Q: The target is an HTH araC/xylS-type domain-containing protein, with this sequence: MKEKRVSALNAEIAEKRRLMRAAYGKACISPTELAAEVGYSPHARFGDMWAQRNGIPPVQLGPRKRVYEIDLVAKAIVQARGMC

The starting minibinder is: SAALEAAIDAIFEFFIDLPLSAEEHRLLSEIERLYDTLDEEDPEEMDRLREAMARIVRLANQRPDSALSPSARRIRRRAARLFNRVFGQSLPVQ

The predicted pose of the binder on its target:
Amino acid sequence: MKEKRVSALNAEIAEKRRLMRAAYGKACISPTELAAEVGYSPHARFGDMWAQRNGIPPVQLGPRKRVYEIDLVAKAIVQARGMC
Amino acid sequence: SAALEAAIDAIFEFFIDLPLSAEEHRLLSEIERLYDTLDEEDPEEMDRLREAMARIVRLANQRPDSALSPSARRIRRRAARLFNRVFGQSLPVQ
């Protein structure tokens, strides 16, 4: 039961990663793209706040510029939904 | 500055889970744009940011308490207090 549920979860994570990489055409997304992906109004700080709430560290590109790895975002999205 | 960053963060934290009016969307976008390129030593840039932030704080204060959780009301007060401290202003703190 537990092993079968973990395998299904991992398969869903892999599929979400594939879909997001295909949709965005890149490995990282902006905070604005993250906000939109998770259903917020598309403001950068909303994306940042969702990432912080879900333990996703940013990749800092400058003092006020950051991106988020799709592989981490996709995993967090699937985990927040649960498997049911 | 850290205080300015905290004021902006509190404003966005208040609005993140709320349905937004067109004016609220516009002001939040304007605040993000102004802050992205901000030179804090340029008084004109600081004044434009202050005006946008004052306007969004006033809009937050106009939302009825009955539509807000206790935590949302606390965040609104924090946003107004931080704004007032950063800019030396006296907007109402609901």
């Amino acid at each position: 039961m537990k092993e079968k549920r973990v395998s299904a979860l991992n398969a869903e994570i892999a599929e979400k990663r594939r879909l997001m990489r295909a949709a965005y055409g890149k490995a990282c997304i902006s905070p604005t793209e993250l906000a939109a992906e998770v259903g917020y109004s598309p403001h950068a700080r909303f994306g940042d706040m969702w990432a912080q709430r879900n333990g996703i560290p940013p990749v800092q590109l400058g003092p006020r510029k950051r991106v988020y790895e799709i592989d981490l975002v996709a995993k967090a999205i699937v985990q927040a939904r649960g498997m049911c | 500055s850290a205080a300015l960053e905290a004021a902006i963060d509190a404003i966005f934290e208040f609005f993140i889970d709320l349905p937004l009016s067109a004016e609220e969307h516009r002001l939040l976008s304007e605040i993000e744009r102004l802050y992205d390129t901000l030179d804090e030593e340029d008084p004109e840039e600081m004044d434009r940011l202050r005006e946008a932030m004052a306007r969004i704080v006033r809009l937050a204060n106009q939302r009825p308490d009955s539509a807000l959780s206790p935590s949302a009301r606390r965040i609104r007060r924090r946003a107004a207090r931080l704004f007032n401290r950063v800019f030396g202003q006296s907007l109402p703190v609901q």

A: The structures and binding effects discussed here are all predictions, not measurements.

Q: What do F15H and L28A do to the binder?

A: The design ranks about the same, so neither change is kept. H15 rests against the target's F46, which F15 only grazed, and A28 still touches the target's H43. That contact apparently does not require a full leucine.

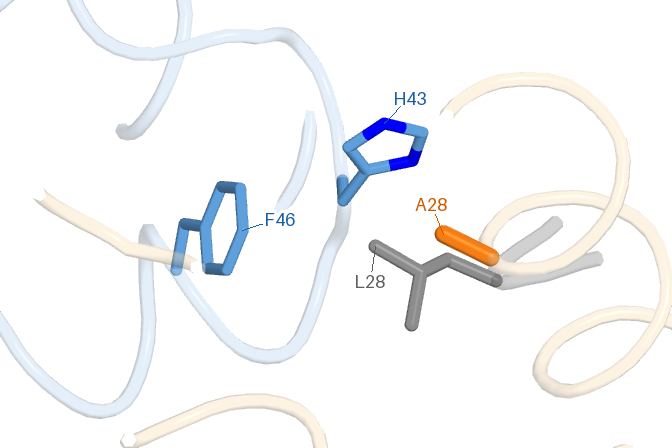
L28A near the target's H43 and F46, with the old side chain gray, the new one orange and target residues blue. In every panel, a dashed line is a polar contact in that particular model; the text follows the consensus of the predictions, so the two can differ.

Q: And H25N with A67E?

A: This pair is predicted to bind better and becomes the parent sequence. In helix 2, N25 keeps the hydrogen bond to the target's H43 and also lies against it, while the binder's S29 gains its own bond to H43. The compact amide may let both groups approach, though the distant A67E could contribute too.

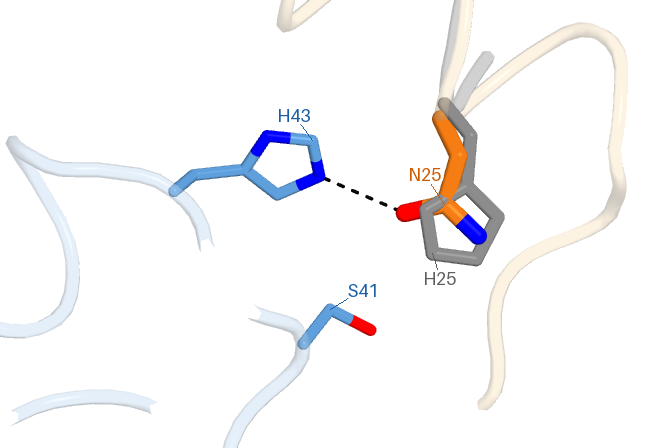
H25N beside the target's S41 and H43.

Q: What about A2D, I16M and N25H?

A: They rank worse. M16 extends helix 1's reach to the target's W50 and R53, and D2 has no stable contact. However, the restored H25 only brushes the target's S41 and H43, and the binder's S29 loses its hydrogen bond, again suggesting that asparagine fits better.

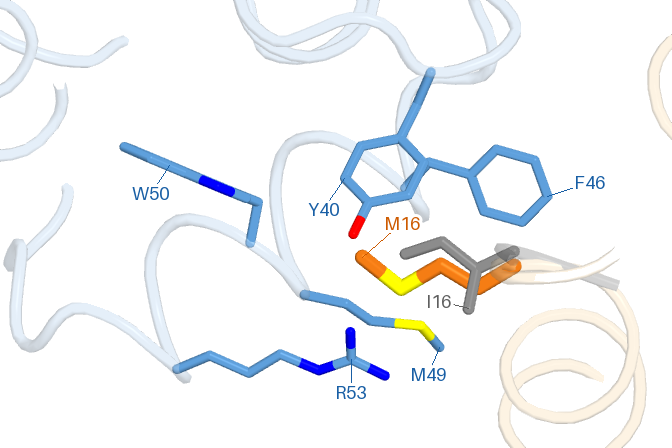
I16M among the target's Y40, F46, M49, W50 and R53.

Q: How do E5L, F12L and L38V fare?

A: They are predicted to weaken binding greatly. L5 cannot form E5's salt bridge to the target's R45, and the binder's I8 also leaves that arginine, although its E32 moves against it. L12 keeps the target's R45 and F46 but loses H43. Either helix 1 change could be responsible; V38 lies off the interface.

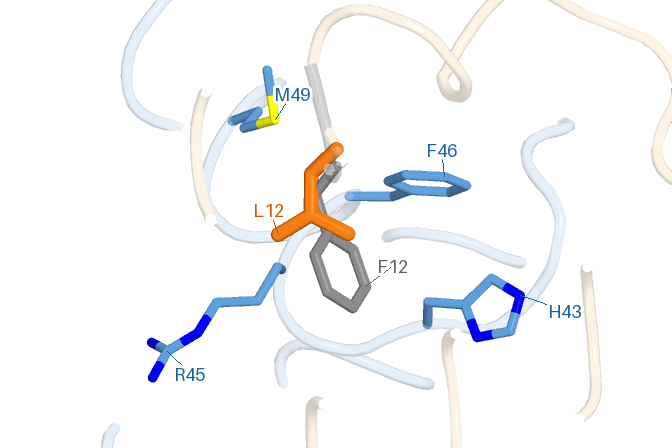
F12L with the target's H43, R45, F46 and M49.

Q: What happens with E13D, S29N and Y35A?

A: The design comes out behind in the prediction. D13 stays against the target's M49 and adds a salt bridge to R53, N29 still bonds to H43, and A35 gives up only a faint touch on R64. These contacts do not explain the drop.

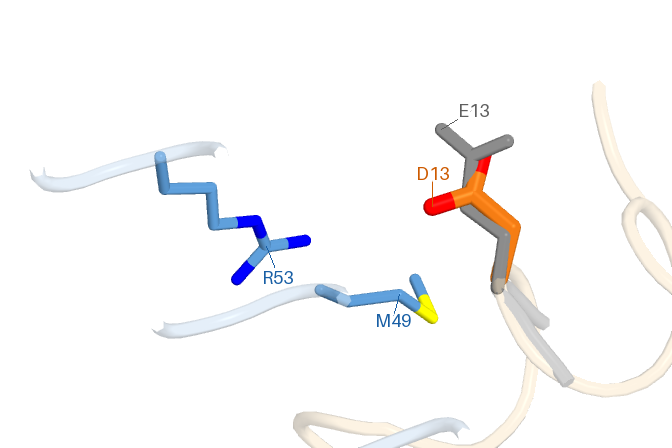
E13D near the target's M49 and R53.

Q: And Y35R with D36M?

A: Predicted binding is essentially unchanged, and the parent sequence stays. R35 puts a positive charge near the target's R45 and R64, while M36 gains a backbone hydrogen bond to R64. Repulsion and bonding may cancel, or both may matter little.

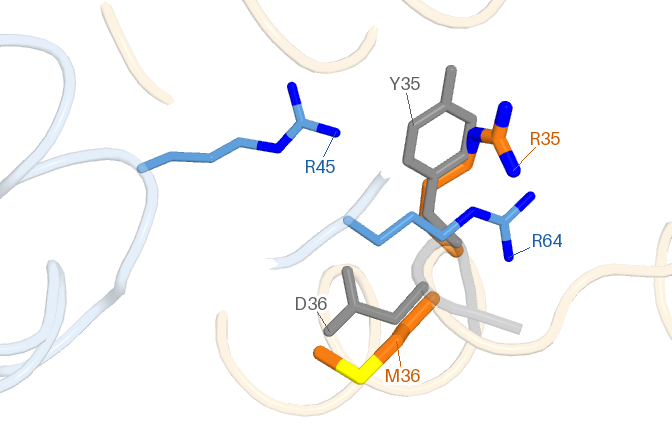
Y35R and D36M facing the target's R45 and R64.

Q: What if Y35R comes with the binder changes E45A and S66A?

A: That design ranks better, and all three enter the parent sequence. The contacts offer no clear reason: R35 sits near the like-charged R45 of the target, and neither alanine makes steady contact. The effect may be indirect, and no single change can take credit.

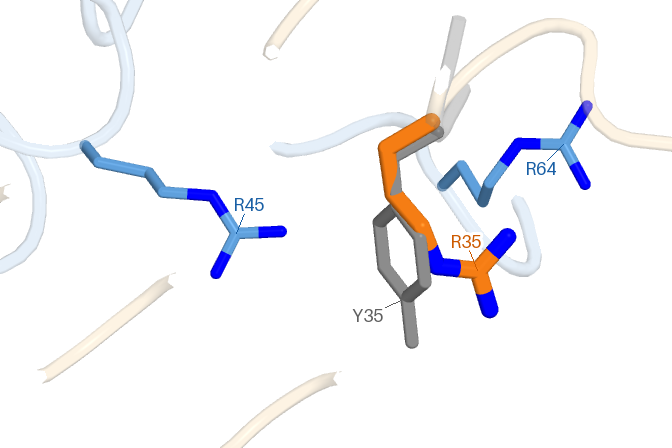
Y35R near the target's R45 and R64.

Q: What do D9E, I16Y and E32S do?

A: They are predicted to bind far worse. Although still acidic, E9 loses the salt bridge to the target's R45. The short S32 gives up E32's hydrogen bonds to the target backbone at A44 and R45, along with its packing against H43 and A44. Y16 additionally reaches the target's R53, which seems poor compensation.

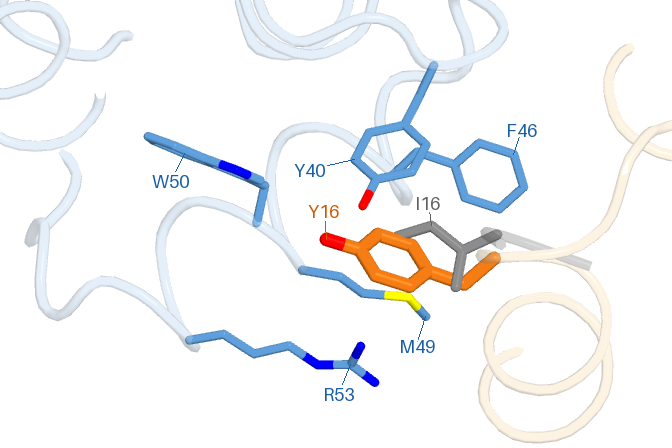
I16Y among the target's Y40, F46, M49, W50 and R53.

Q: How about I16V, D17E and L28F?

A: These rank worse. V16 and F28 keep their partners, and E17 keeps the salt bridge to the target's R53 but no longer hydrogen-bonds to Y40. The binder's F12 and S29 both lose the target's H43, and its N25 loses a bond to S41 seen in the parent sequence. The bulkier F28 may disturb this corner.

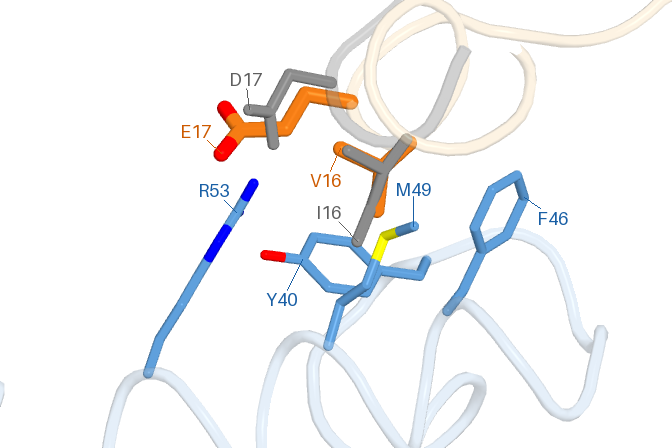
I16V and D17E with the target's Y40, F46, M49 and R53.

Q: And E5L, F15W and N25D?

A: The design falls far behind in the prediction. L5 again forfeits the salt bridge to the target's R45, and the binder's I8 again lets go. D25, lacking asparagine's hydrogen-bond donor, retains its bond to the target's H43 but not S41, and the binder's S29 bond disappears. W15 merely skims the target's F46.

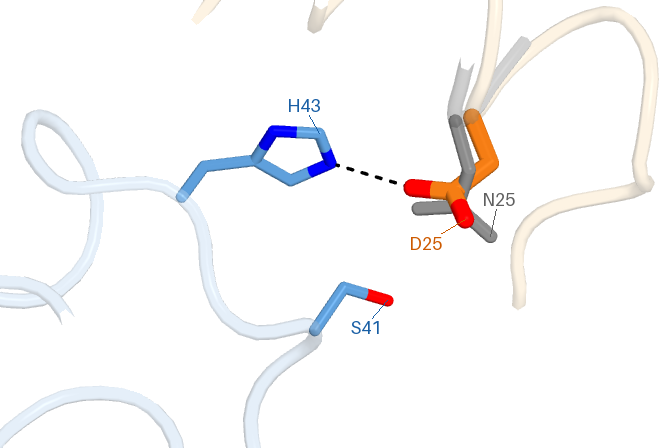
N25D beside the target's S41 and H43.

Q: What comes of F12V, N25K and S29A?

A: They rank far worse, with no reliable placement on the target, so new contacts cannot be read. All three original side chains engage the target's H43, and replacing them together plausibly removes too much support.

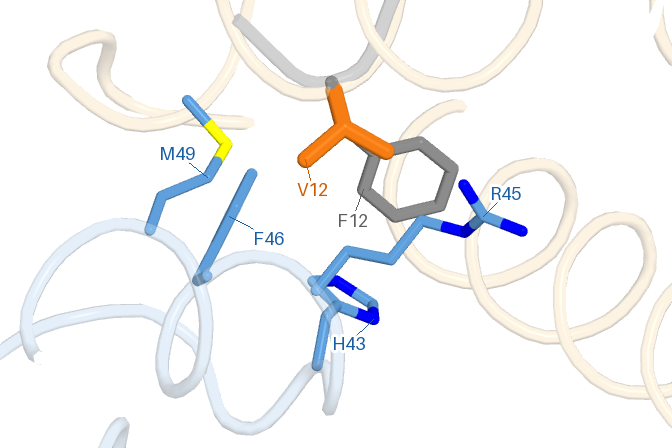
F12V laid onto the parent sequence's pose, with the target's H43, R45, F46 and M49.

Q: What about E5Q with F12N?

A: Binding is predicted to weaken sharply. Neutral Q5 hardly reaches the target's R45, and N12, like L12, loses H43. The binder's I8 packing and E32 backbone bond at R45 also go. This suggests a need for charge at 5, a ring at 12, or both.

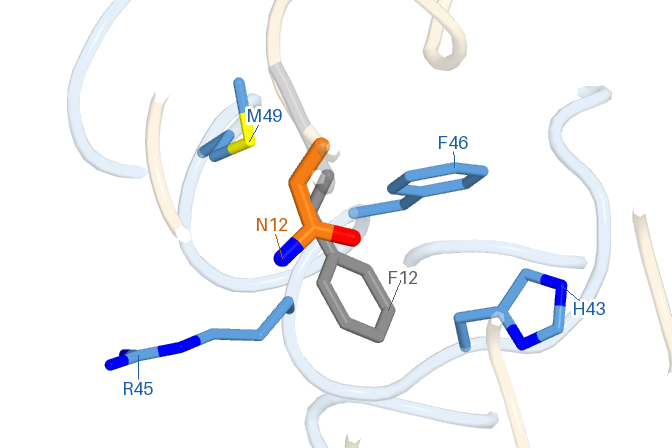
F12N with the target's H43, R45, F46 and M49.

Q: And D9G, D17Y and S29T?

A: This design is predicted to bind much worse. G9 loses the salt bridge to the target's R45, and glycine can loosen a helix. Y17 lies against the target's Y40 and R53 and hydrogen-bonds to R53, but cannot pair charges with it. T29 loses the bond to H43. The losses probably add up.

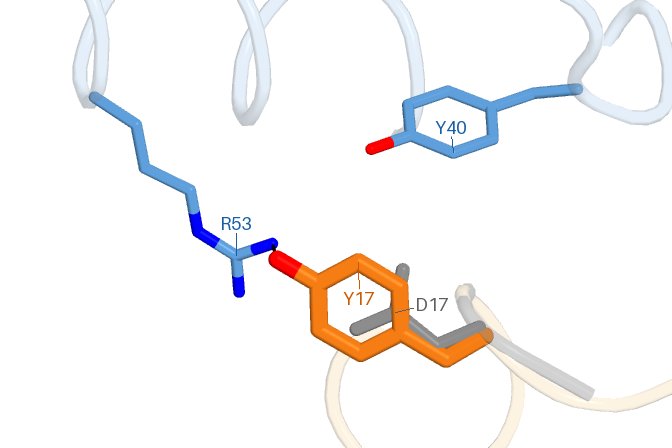
D17Y beside the target's Y40 and R53.

Q: How do E13I, L20W and S29Q fare?

A: They come out far behind in the prediction, and the complex is too uncertain to interpret. In the parent sequence, these positions meet the target's M49, F46 and H43, respectively. Larger side chains at 20 and 29 might not fit.

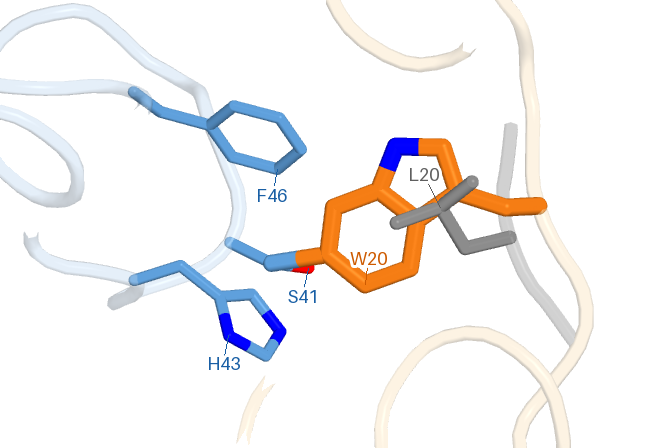
L20W near the target's S41, H43 and F46.

Q: What do I16W and L20F do?

A: The pair ranks far worse. W16 adds contacts with the target's W50 and R53, and F20 with S41, but the binder's N25 loses its S41 bond and H43 packing, and its S29 loses the H43 bond. The rings may push helix 2 out of position.

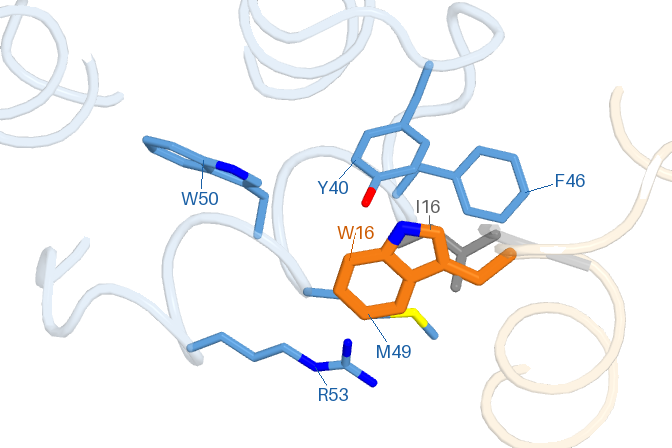
I16W among the target's Y40, F46, M49, W50 and R53.

Q: And A3E, I8V and V57I?

A: They are predicted to weaken binding. V8 still touches the target's R45, and the other two have no lasting target contact. Valine may cover the arginine less well, but the contacts leave the cause open.

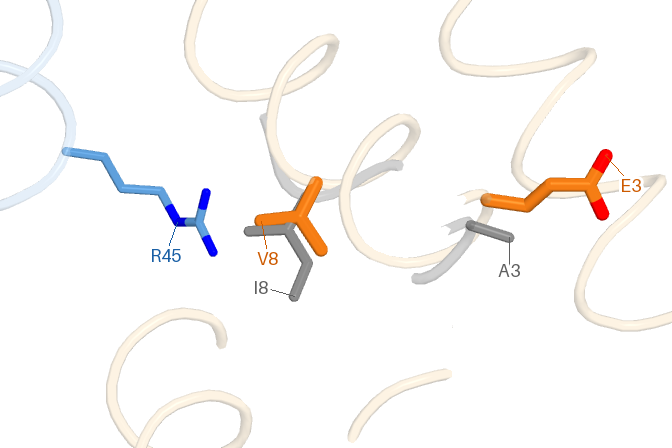
I8V and A3E with the target's R45.

Q: Which design is best overall?

A: The one carrying H25N, A67E, Y35R, E45A and S66A. It ranks far better than the start and has a confidently predicted interface.

Its sequence is: SAALEAAIDAIFEFFIDLPLSAEENRLLSEIERLRDTLDEEDPEAMDRLREAMARIVRLANQRPDAELSPSARRIRRRAARLFNRVFGQSLPVQ

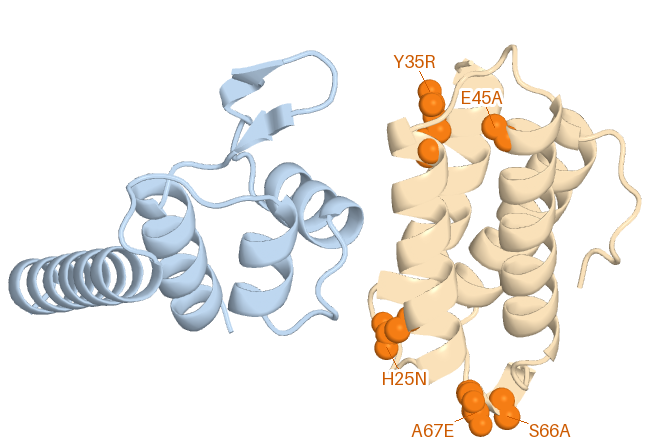
The final complex, with the target pale blue, the binder pale orange and side chains that differ from the start as orange spheres.

Q: What does this target want from a binder?

A: The predictions favor acidic side chains at binder positions 5, 9 and 17: E5 and D9 pair with the target's R45, and D17 with its R53. Between them, the binder's I8, F12, I16 and L20 supply nonpolar packing across the target's Y40, H43, R45, F46 and M49. On helix 2, they favor the small polar N25 and S29 around the target's H43, and the longer E32 to reach the target backbone.

Avoid removing those acids, shrinking the binder's F12, or enlarging its positions 16 and 20, where extra contacts come with worse rankings. Since the changes come in groups, each single-position preference remains an inference.